# Side-chain substitutions in a minibinder against LolA

The starting design is a 76-residue helical minibinder directed against LolA, the outer membrane lipoprotein carrier protein of a Verrucomicrobiota bacterium.

Target: MKRFFLFVSWGVMGWAFFSPFAAAGATLPPACQKAFRRALDADAAWRMSRMLPGATHPLVSTGLVSCARFRGIIWDVRAPFASTITMTTNALVFADEEGMRIKDFVDWPYYAEIRDRTDAFAAGDMSAFDGLFDWQSRSIGTNGWVLTLTPAFSQIRSLFTKLVVSGAAEITNVTWHTARQGTILLEFAELGQGTHRLWERTSK

Starting design: MSDSFFDYFYSKFGIFFDFVPIEDIIEAYKELRDDGKLSPSIEAFLVFLLIVSYVRNGHDISDESRKFYEDLEKKL

Predicted starting complex, target first:
Amino acid sequence: MKRFFLFVSWGVMGWAFFSPFAAAGATLPPACQKAFRRALDADAAWRMSRMLPGATHPLVSTGLVSCARFRGIIWDVRAPFASTITMTTNALVFADEEGMRIKDFVDWPYYAEIRDRTDAFAAGDMSAFDGLFDWQSRSIGTNGWVLTLTPAFSQIRSLFTKLVVSGAAEITNVTWHTARQGTILLEFAELGQGTHRLWERTSK
Amino acid sequence: MSDSFFDYFYSKFGIFFDFVPIEDIIEAYKELRDDGKLSPSIEAFLVFLLIVSYVRNGHDISDESRKFYEDLEKKL
């Protein structure tokens, strides 16, 4: 079975990528920080639209995501083809109708570096993540916000040129501008806090 | 604590690059290495993208890209 549609289905790109990067001389809007903190322990429905270069129609995928703060995250792809991605403290698990593949991170030599940057971010030290992206943020109205990330190096810009994240109390939109793979739009609709529905399913 | 937040962080991060061909990630890695700009944080970022792409793409990865990743993983 070909995995072409699985590539498209798994392109949920903006949310986690935003968190590791420091602000140069600006602070994130408080609503933006709140929305990211809220998402650490939330269930959401998502819809992804990808307009490949030269295509006349977008590739659309849909699914659910369940974030359990102390366990990890499950991305449940419902359409066009069913699959799941489960990420825990020490493993990436990909499963579809063809089977399961697992990558174990326990002995990965960069784990300490990633942990230290994550700990600095959790303490509110955004500068711990500089060197990868320049970023700008702005408030829109009372609770709205936009965050724009631009890669700092041309070599990273060859992968993607810009990431735009927006929302209000929640993250609602992510737009990923790739260098050669078109534009990807991801839309979220939160379903609940602390429900962890996909995690209940995997506990059986 | 930091382990749970770390999992959340990198689980979301890695998924978001499945539309970038593994060959492009390898090229960015090599160019930054050769320019002397491959800091630990940039290397950690690119290696994580390579891991995700390797796991998700499985048999669709060229022999060249597979060998590069596997050789890199042994050095780490």

Binder helix 1 lies against target residues that include I73, W75, M87 and I114, and the following loop reaches the target's W176. Helix 2 meets target F153 and Q155, while helix 3 runs past target K103, W108 and Y110. All structures and binding changes described here are computed, not measured. Each variant is compared with its parent, the best design up to that point.

## 1. I15F/S41I

The I15F/S41I variant is predicted to bind about as well as its parent. In a shifted pose, the phenylalanine in helix 1 trades the target's W75 and I85 for V77. In helix 3, isoleucine gives up serine's hydrogen bond to target R117 but rests against R117 and E113. Neither substitution is kept.

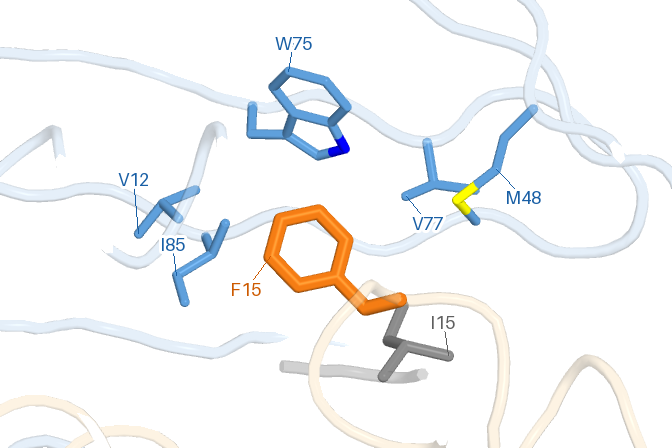
I15F near target W75, V77 and I85, with the old binder laid onto the new pose; the old side chain is gray, the new one orange and the target's residues blue. The close-ups each come from a single predicted structure, whose polar contacts are dashed; the description keeps to bonds found in a majority of the models.

## 2. F13M

Where F13M is made, predicted affinity is preserved. The helix 1 phenylalanine has no steady partner in this parent, whereas methionine reaches target P80 as the pose moves. The new contact brings no net advantage, and F13 stays.

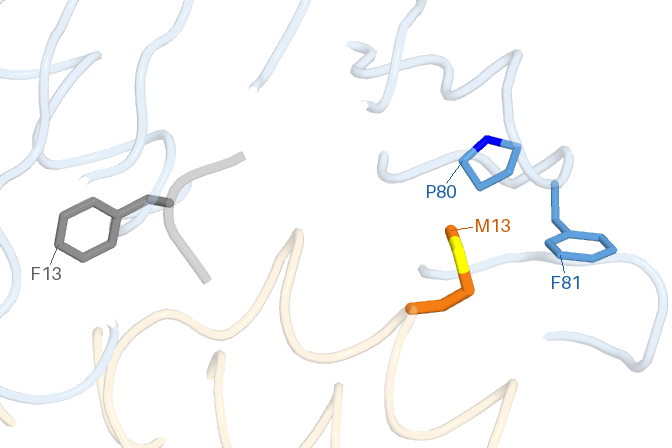
F13M near target P80 and F81, with the old binder laid onto the new pose.

## 3. L32A

L32A has no appreciable effect on modelled binding. The pose shifts, and the shortened helix 2 side chain loses target F153 while retaining Q155. The leucine's extra reach seems to matter little here, and the parent stands.

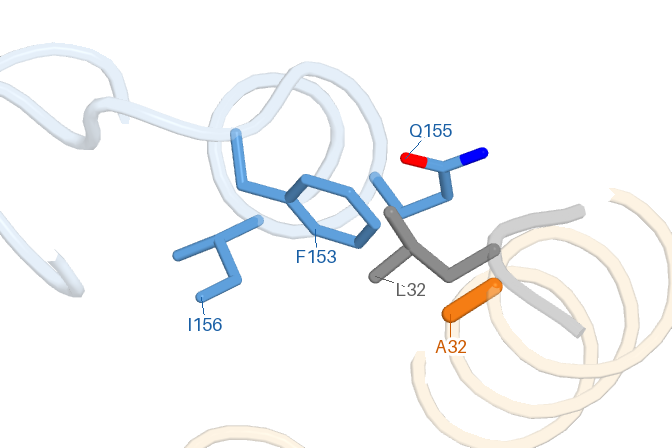
L32A beside target F153, Q155 and I156.

## 4. D7N/Y8F

The D7N/Y8F change is neutral for predicted binding. In helix 1, D7 and Y8 donate or accept hydrogen bonds at the backbone of target T89 and A39, respectively. Both bonds disappear in the shifted pose, where asparagine only grazes T88 and T89 and phenylalanine meets target F7 and L40. These bonds appear dispensable, but the pair is not adopted.

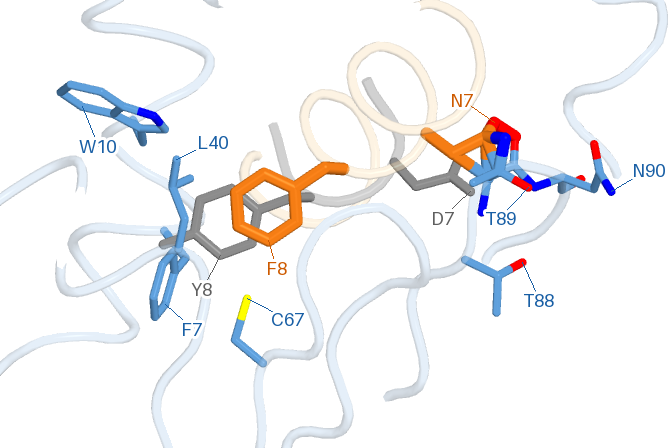
D7N/Y8F among target F7, L40, T88 and T89.

## 5. F9Y/Y10T/D18S

F9Y/Y10T/D18S: no change in predicted binding. In the parent, F9 touches target T118 and F121, Y10 touches I114, and the loop residue D18 touches W10. None of the replacements holds a steady contact after the binder moves. The contacts do not explain why this costs so little, and the parent is retained.

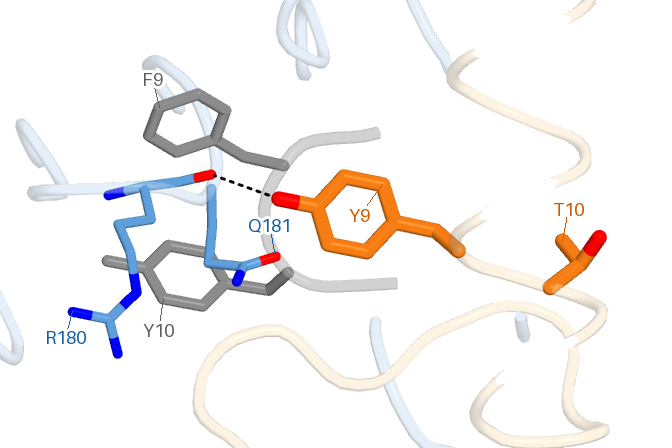
F9Y and Y10T with target R180 and Q181, the old binder laid onto the new pose.

## 6. A44V

The A44V variant is expected to bind about as well as its parent. The branched side chain in helix 3 keeps target Y110 and exchanges I114 for E113 as the pose shifts, while binder F48 loses target W108. Added bulk seems only to redistribute the packing, and it is not carried forward.

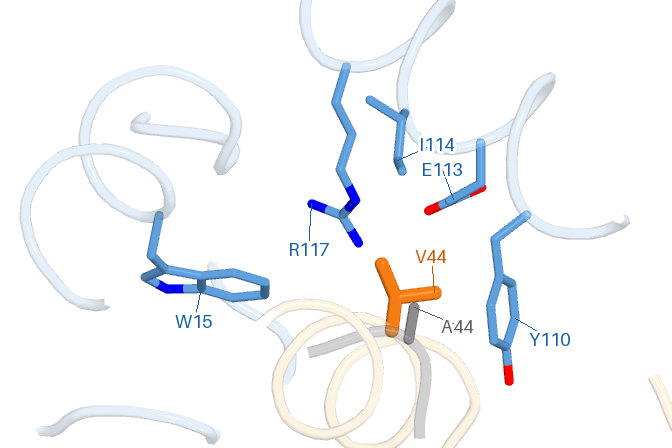
A44V beside target Y110, E113 and I114.

## 7. K12L

Where K12L is made, predicted affinity climbs sharply. The helix 1 lysine lies against target I73, whereas leucine settles against W75 and W176. These indole rings suit a nonpolar partner, and removing the lysine probably spares the cost of burying a charge. The binder also repositions, with its D3 gaining a salt bridge to target R69 and its F5 reaching target F36. This variant becomes the parent.

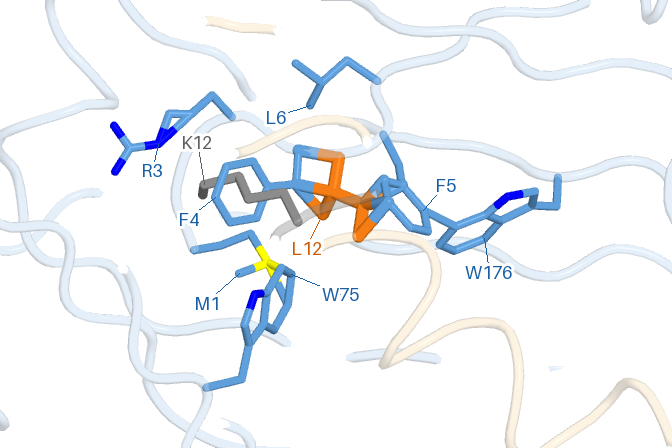
K12L with target residues including W75 and W176.

## 8. I15P

I15P weakens predicted binding. In the new parent, isoleucine contacts target W46, W75 and I85; proline keeps W75 and meets M48, W176 and L186. Since it still finds hydrophobic partners, the likelier problem is the backbone: proline lacks an amide hydrogen and may distort helix 1. Binder Y8 and F9 also lose target C67 and L149, respectively. I15 is retained.

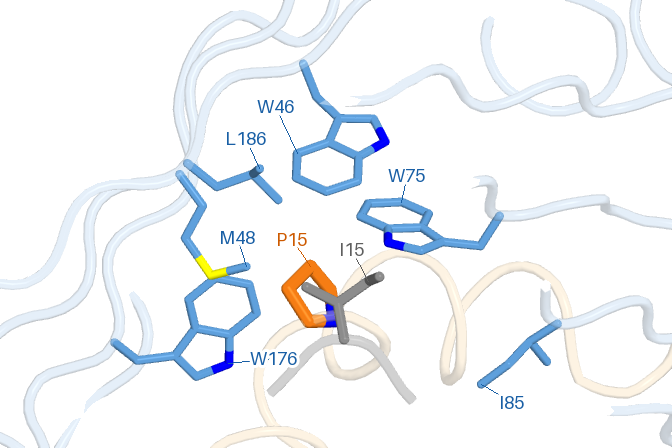
I15P among target W46, M48, W75, I85, W176 and L186.

## 9. G14A/S41L

The G14A/S41L change helps predicted binding. Glycine in helix 1 only brushes target I85, whereas alanine sets a methyl group against it and generally favors a helix. In helix 3, leucine replaces serine's hydrogen bond to target R117 with packing against that residue, and keeps L132. Binder S4 and the backbone of F5 gain hydrogen bonds to target D119. The contributions of the substitutions cannot be separated, and both enter the parent.

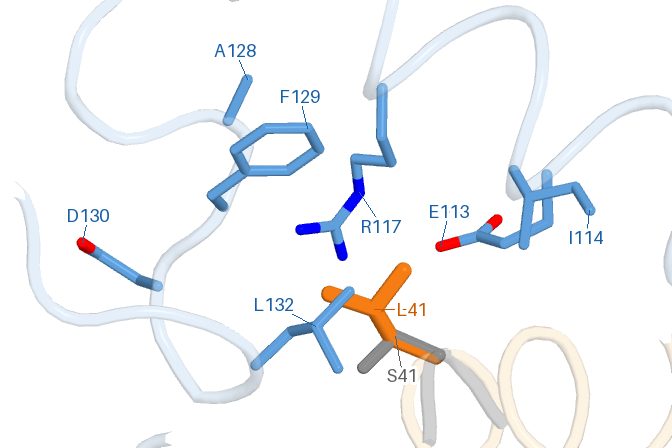
S41L beside target I114, R117, F129 and L132.

## 10. S11Y

S11Y: a worse binder, by prediction. The helix 1 serine fits among target I73, W75 and M87 and hydrogen-bonds to W75. Tyrosine gives up these partners for others, including A39, L40, C67 and F188, and binder F5 loses its hold on target F36 and D119. The ring is probably too large for the serine's niche, so that its new contacts come at the expense of the existing fit. S11 stays.

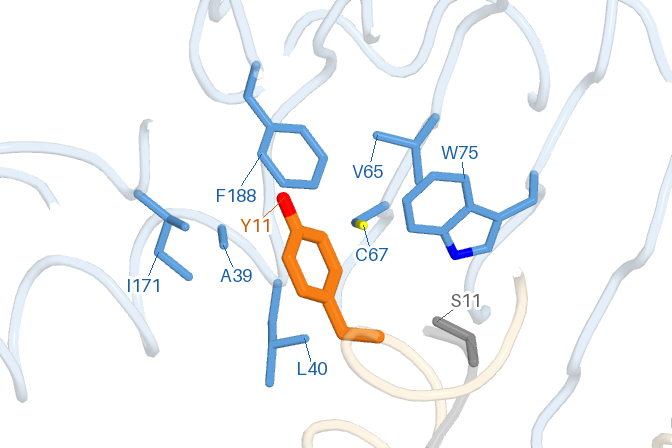
S11Y among target A39, L40, C67, W75, I171 and F188.

## 11. L76M

The L76M variant is predicted to bind about as well as its parent. At the binder's C-terminus, methionine covers target W108, P109 and Y110 just as leucine does. The exchange is chemically conservative and is not kept.

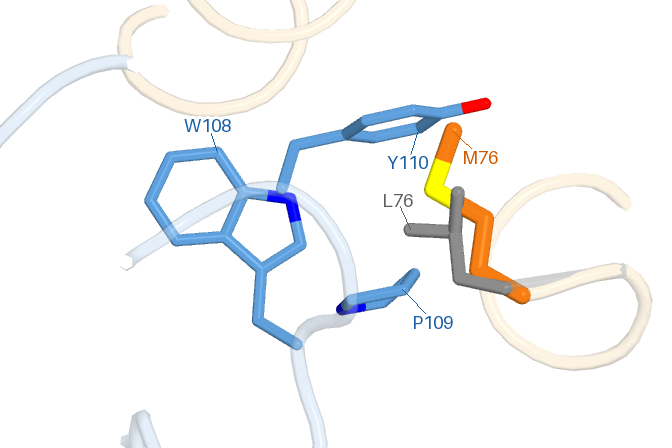
L76M against target W108, P109 and Y110.

## 12. F5Q/A44F/L46D

Where F5Q/A44F/L46D is made, modelled affinity holds steady. Glutamine in helix 1 retains the phenylalanine's partners, target F36, D119 and A122, and adds a hydrogen bond to the F36 backbone. In helix 3, F44 keeps target I114 and trades Y110 for W108 and Y111, while D46 loses the leucine's contact with I156. Gains and losses may cancel, and the parent is unchanged.

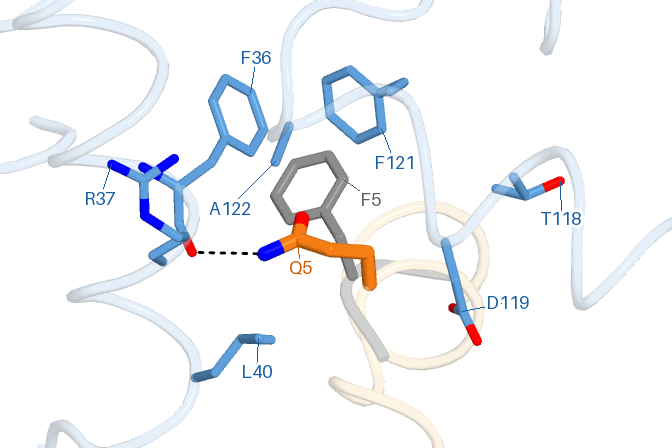
F5Q among target F36, L40, D119, F121 and A122.

## 13. Y8F/F16L/L41E

Y8F/F16L/L41E leaves predicted binding essentially unchanged. In helix 1, F8 keeps target A39 and I171 while exchanging C67 and I73 for F36, W75 and F188. L16 retains only W176 from the phenylalanine's broad hydrophobic patch. E41 still meets target R117 and L132 but brings a like charge near E113. The contacts do not readily explain this tolerance, and the set is not adopted.

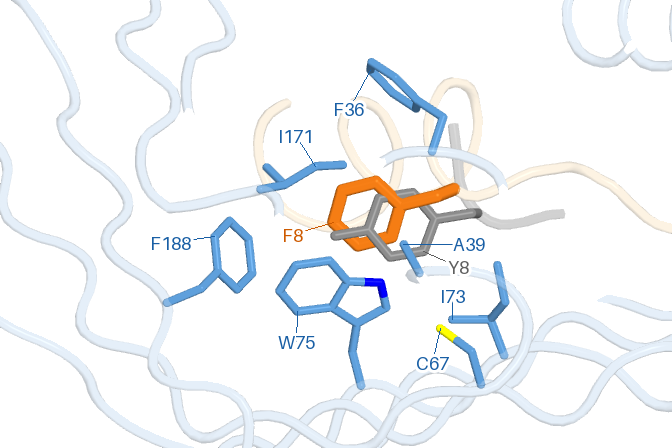
Y8F among target F36, A39, W75, I171 and F188.

## 14. D35K/K37E/L76H

The D35K/K37E/L76H change is neutral for computed binding. Lysine in helix 2 loses the aspartate's hydrogen bond to target Q155, and loop position 37 stays against target F153 despite its reversed charge. The terminal histidine keeps target P109 but not W108 or Y110. These positions seem permissive, and the parent stands.

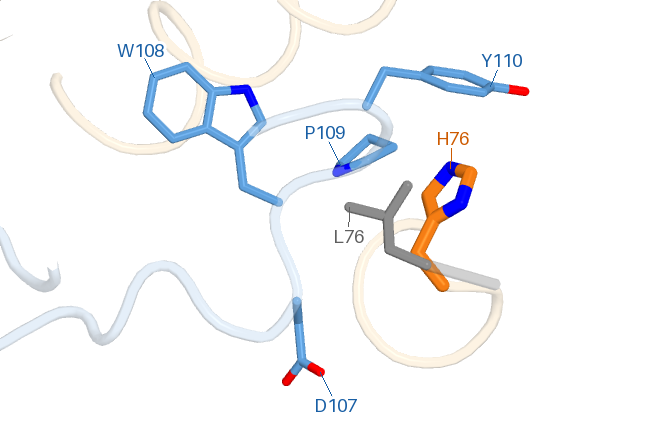
L76H near target W108, P109 and Y110.

## 15. E73I

E73I: no real change in predicted binding. The helix 4 glutamate forms a salt bridge with target K103, which isoleucine scarcely reaches. The bridge may contribute little because water competes for both charges. E73 remains.

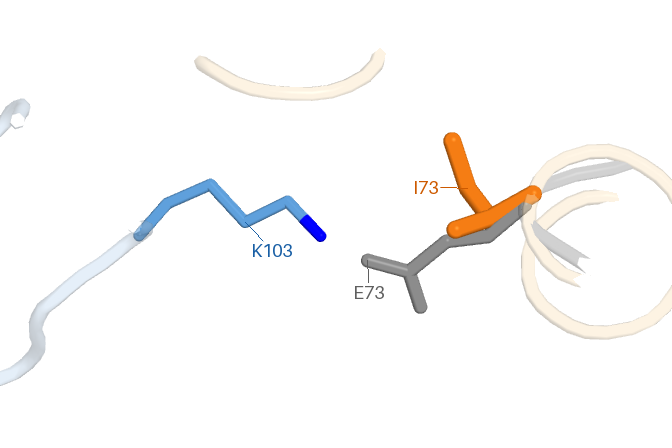
E73I near target K103.

## 16. A44G/I51M/V55L

The A44G/I51M/V55L variant is predicted to bind the target better. All of these positions lie in helix 3. Methionine keeps the isoleucine's contacts with target K103, F105 and W108 and adds L92. Leucine preserves the valine's contacts, including the backbone hydrogen bond to target R101, and extends to F94 and I102. Glycine largely withdraws from target Y110 and I114.

Longer nonpolar side chains plausibly cover these target strands more fully, although no substitution is tested alone. The whole set passes into the parent.

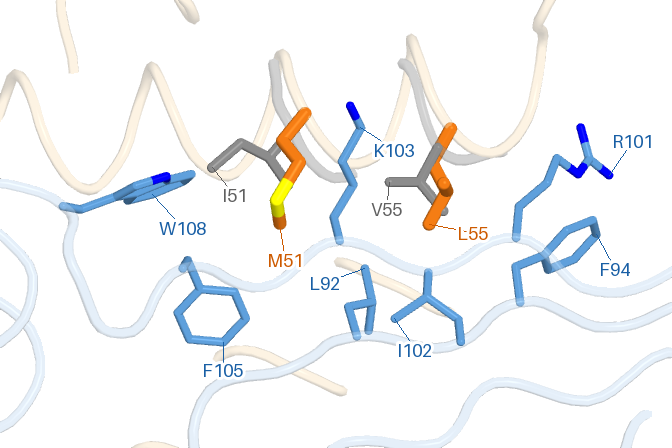
I51M and V55L against target L92, F94, R101, I102, K103, F105 and W108.

## 17. F13L/I15P

Where F13L/I15P is made, predicted affinity falls steeply. In this parent, F13 lies among target F160, L163 and W176, of which leucine keeps only W176. Proline retains target W75 but loses I85, and binder L12 parts from target W176. Proline was already unfavorable alone in an earlier parent, so disruption of helix 1 is a likely contributor; the share due to F13L is unresolved. Both are discarded.

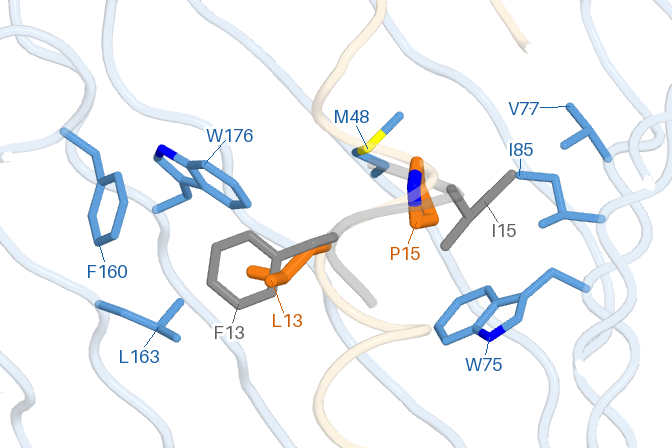
F13L/I15P among target W75, I85, F160, L163 and W176.

## 18. Y8W/F19A

Y8W/F19A has no evident effect on predicted binding. Tryptophan in helix 1 keeps target I73 and I171 and trades A39 and C67 for F188. In the loop, alanine retains target W176 and I184 but loses T178 and Q181. Binder L12 also moves from target W176 to V174, and F13 loses target F160 and L163. The parent is retained.

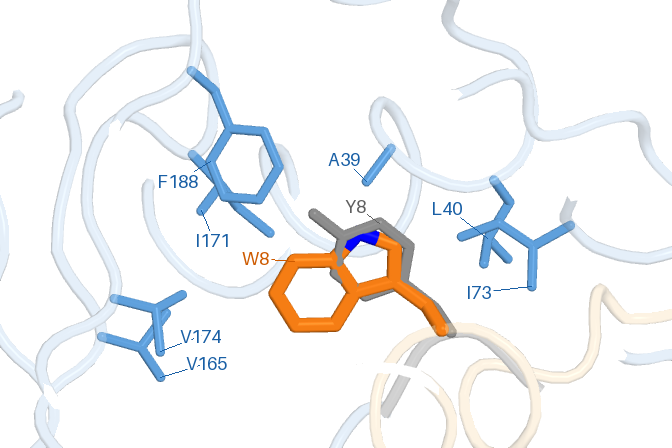
Y8W among target A39, I73, I171 and F188.

## The resulting design

The best design overall is variant 16, which carries K12L/G14A/S41L/A44G/I51M/V55L. It is predicted to bind far better than the starting design, with a confidently modelled interface.

Final design: MSDSFFDYFYSLFAIFFDFVPIEDIIEAYKELRDDGKLSPLIEGFLVFLLMVSYLRNGHDISDESRKFYEDLEKKL

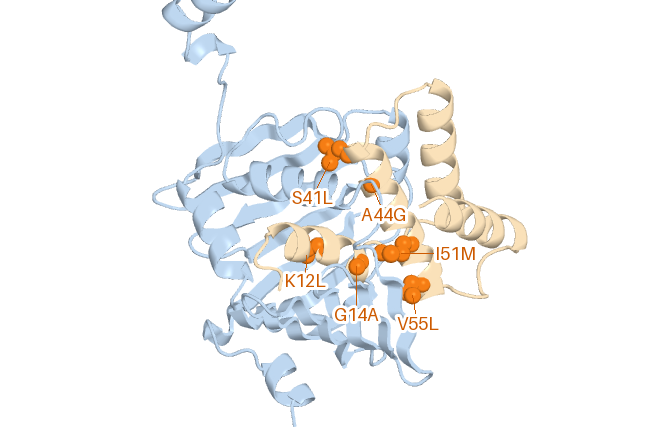
The final complex, with the target pale blue, the binder pale orange and side chains that differ from the start shown as orange spheres.

## What the predictions favor against LolA

The predictions favor an intact helix 1 presenting nonpolar side chains to the target's strands around W75 and W176. The clearest preference is for leucine over lysine at binder position 12. Beside it, the model favors a small serine at 11, hydrogen-bonded to target W75, and a helix-compatible hydrophobic residue at 15. Binder F6, F9, F13, F16 and F17 supply the surrounding aromatic packing, though not every ring appears indispensable.

Helix 3 provides the other main surface, where methionine at 51 and leucine at 55 cover the target's L92, F94 and K103 region. This pair is supported only together with glycine at 44, just as alanine at 14 is supported only together with leucine at 41. Position 8 accepts different aromatic rings in the combinations tried, and changes at 35, 37, 73 and 76 make little predicted difference.

The features to avoid are proline at 15, a bulky ring at 11 and lysine at 12. Throughout, additional contacts alone do not ensure better predicted binding; what seems to count is a side chain that suits its site while leaving the helix well seated.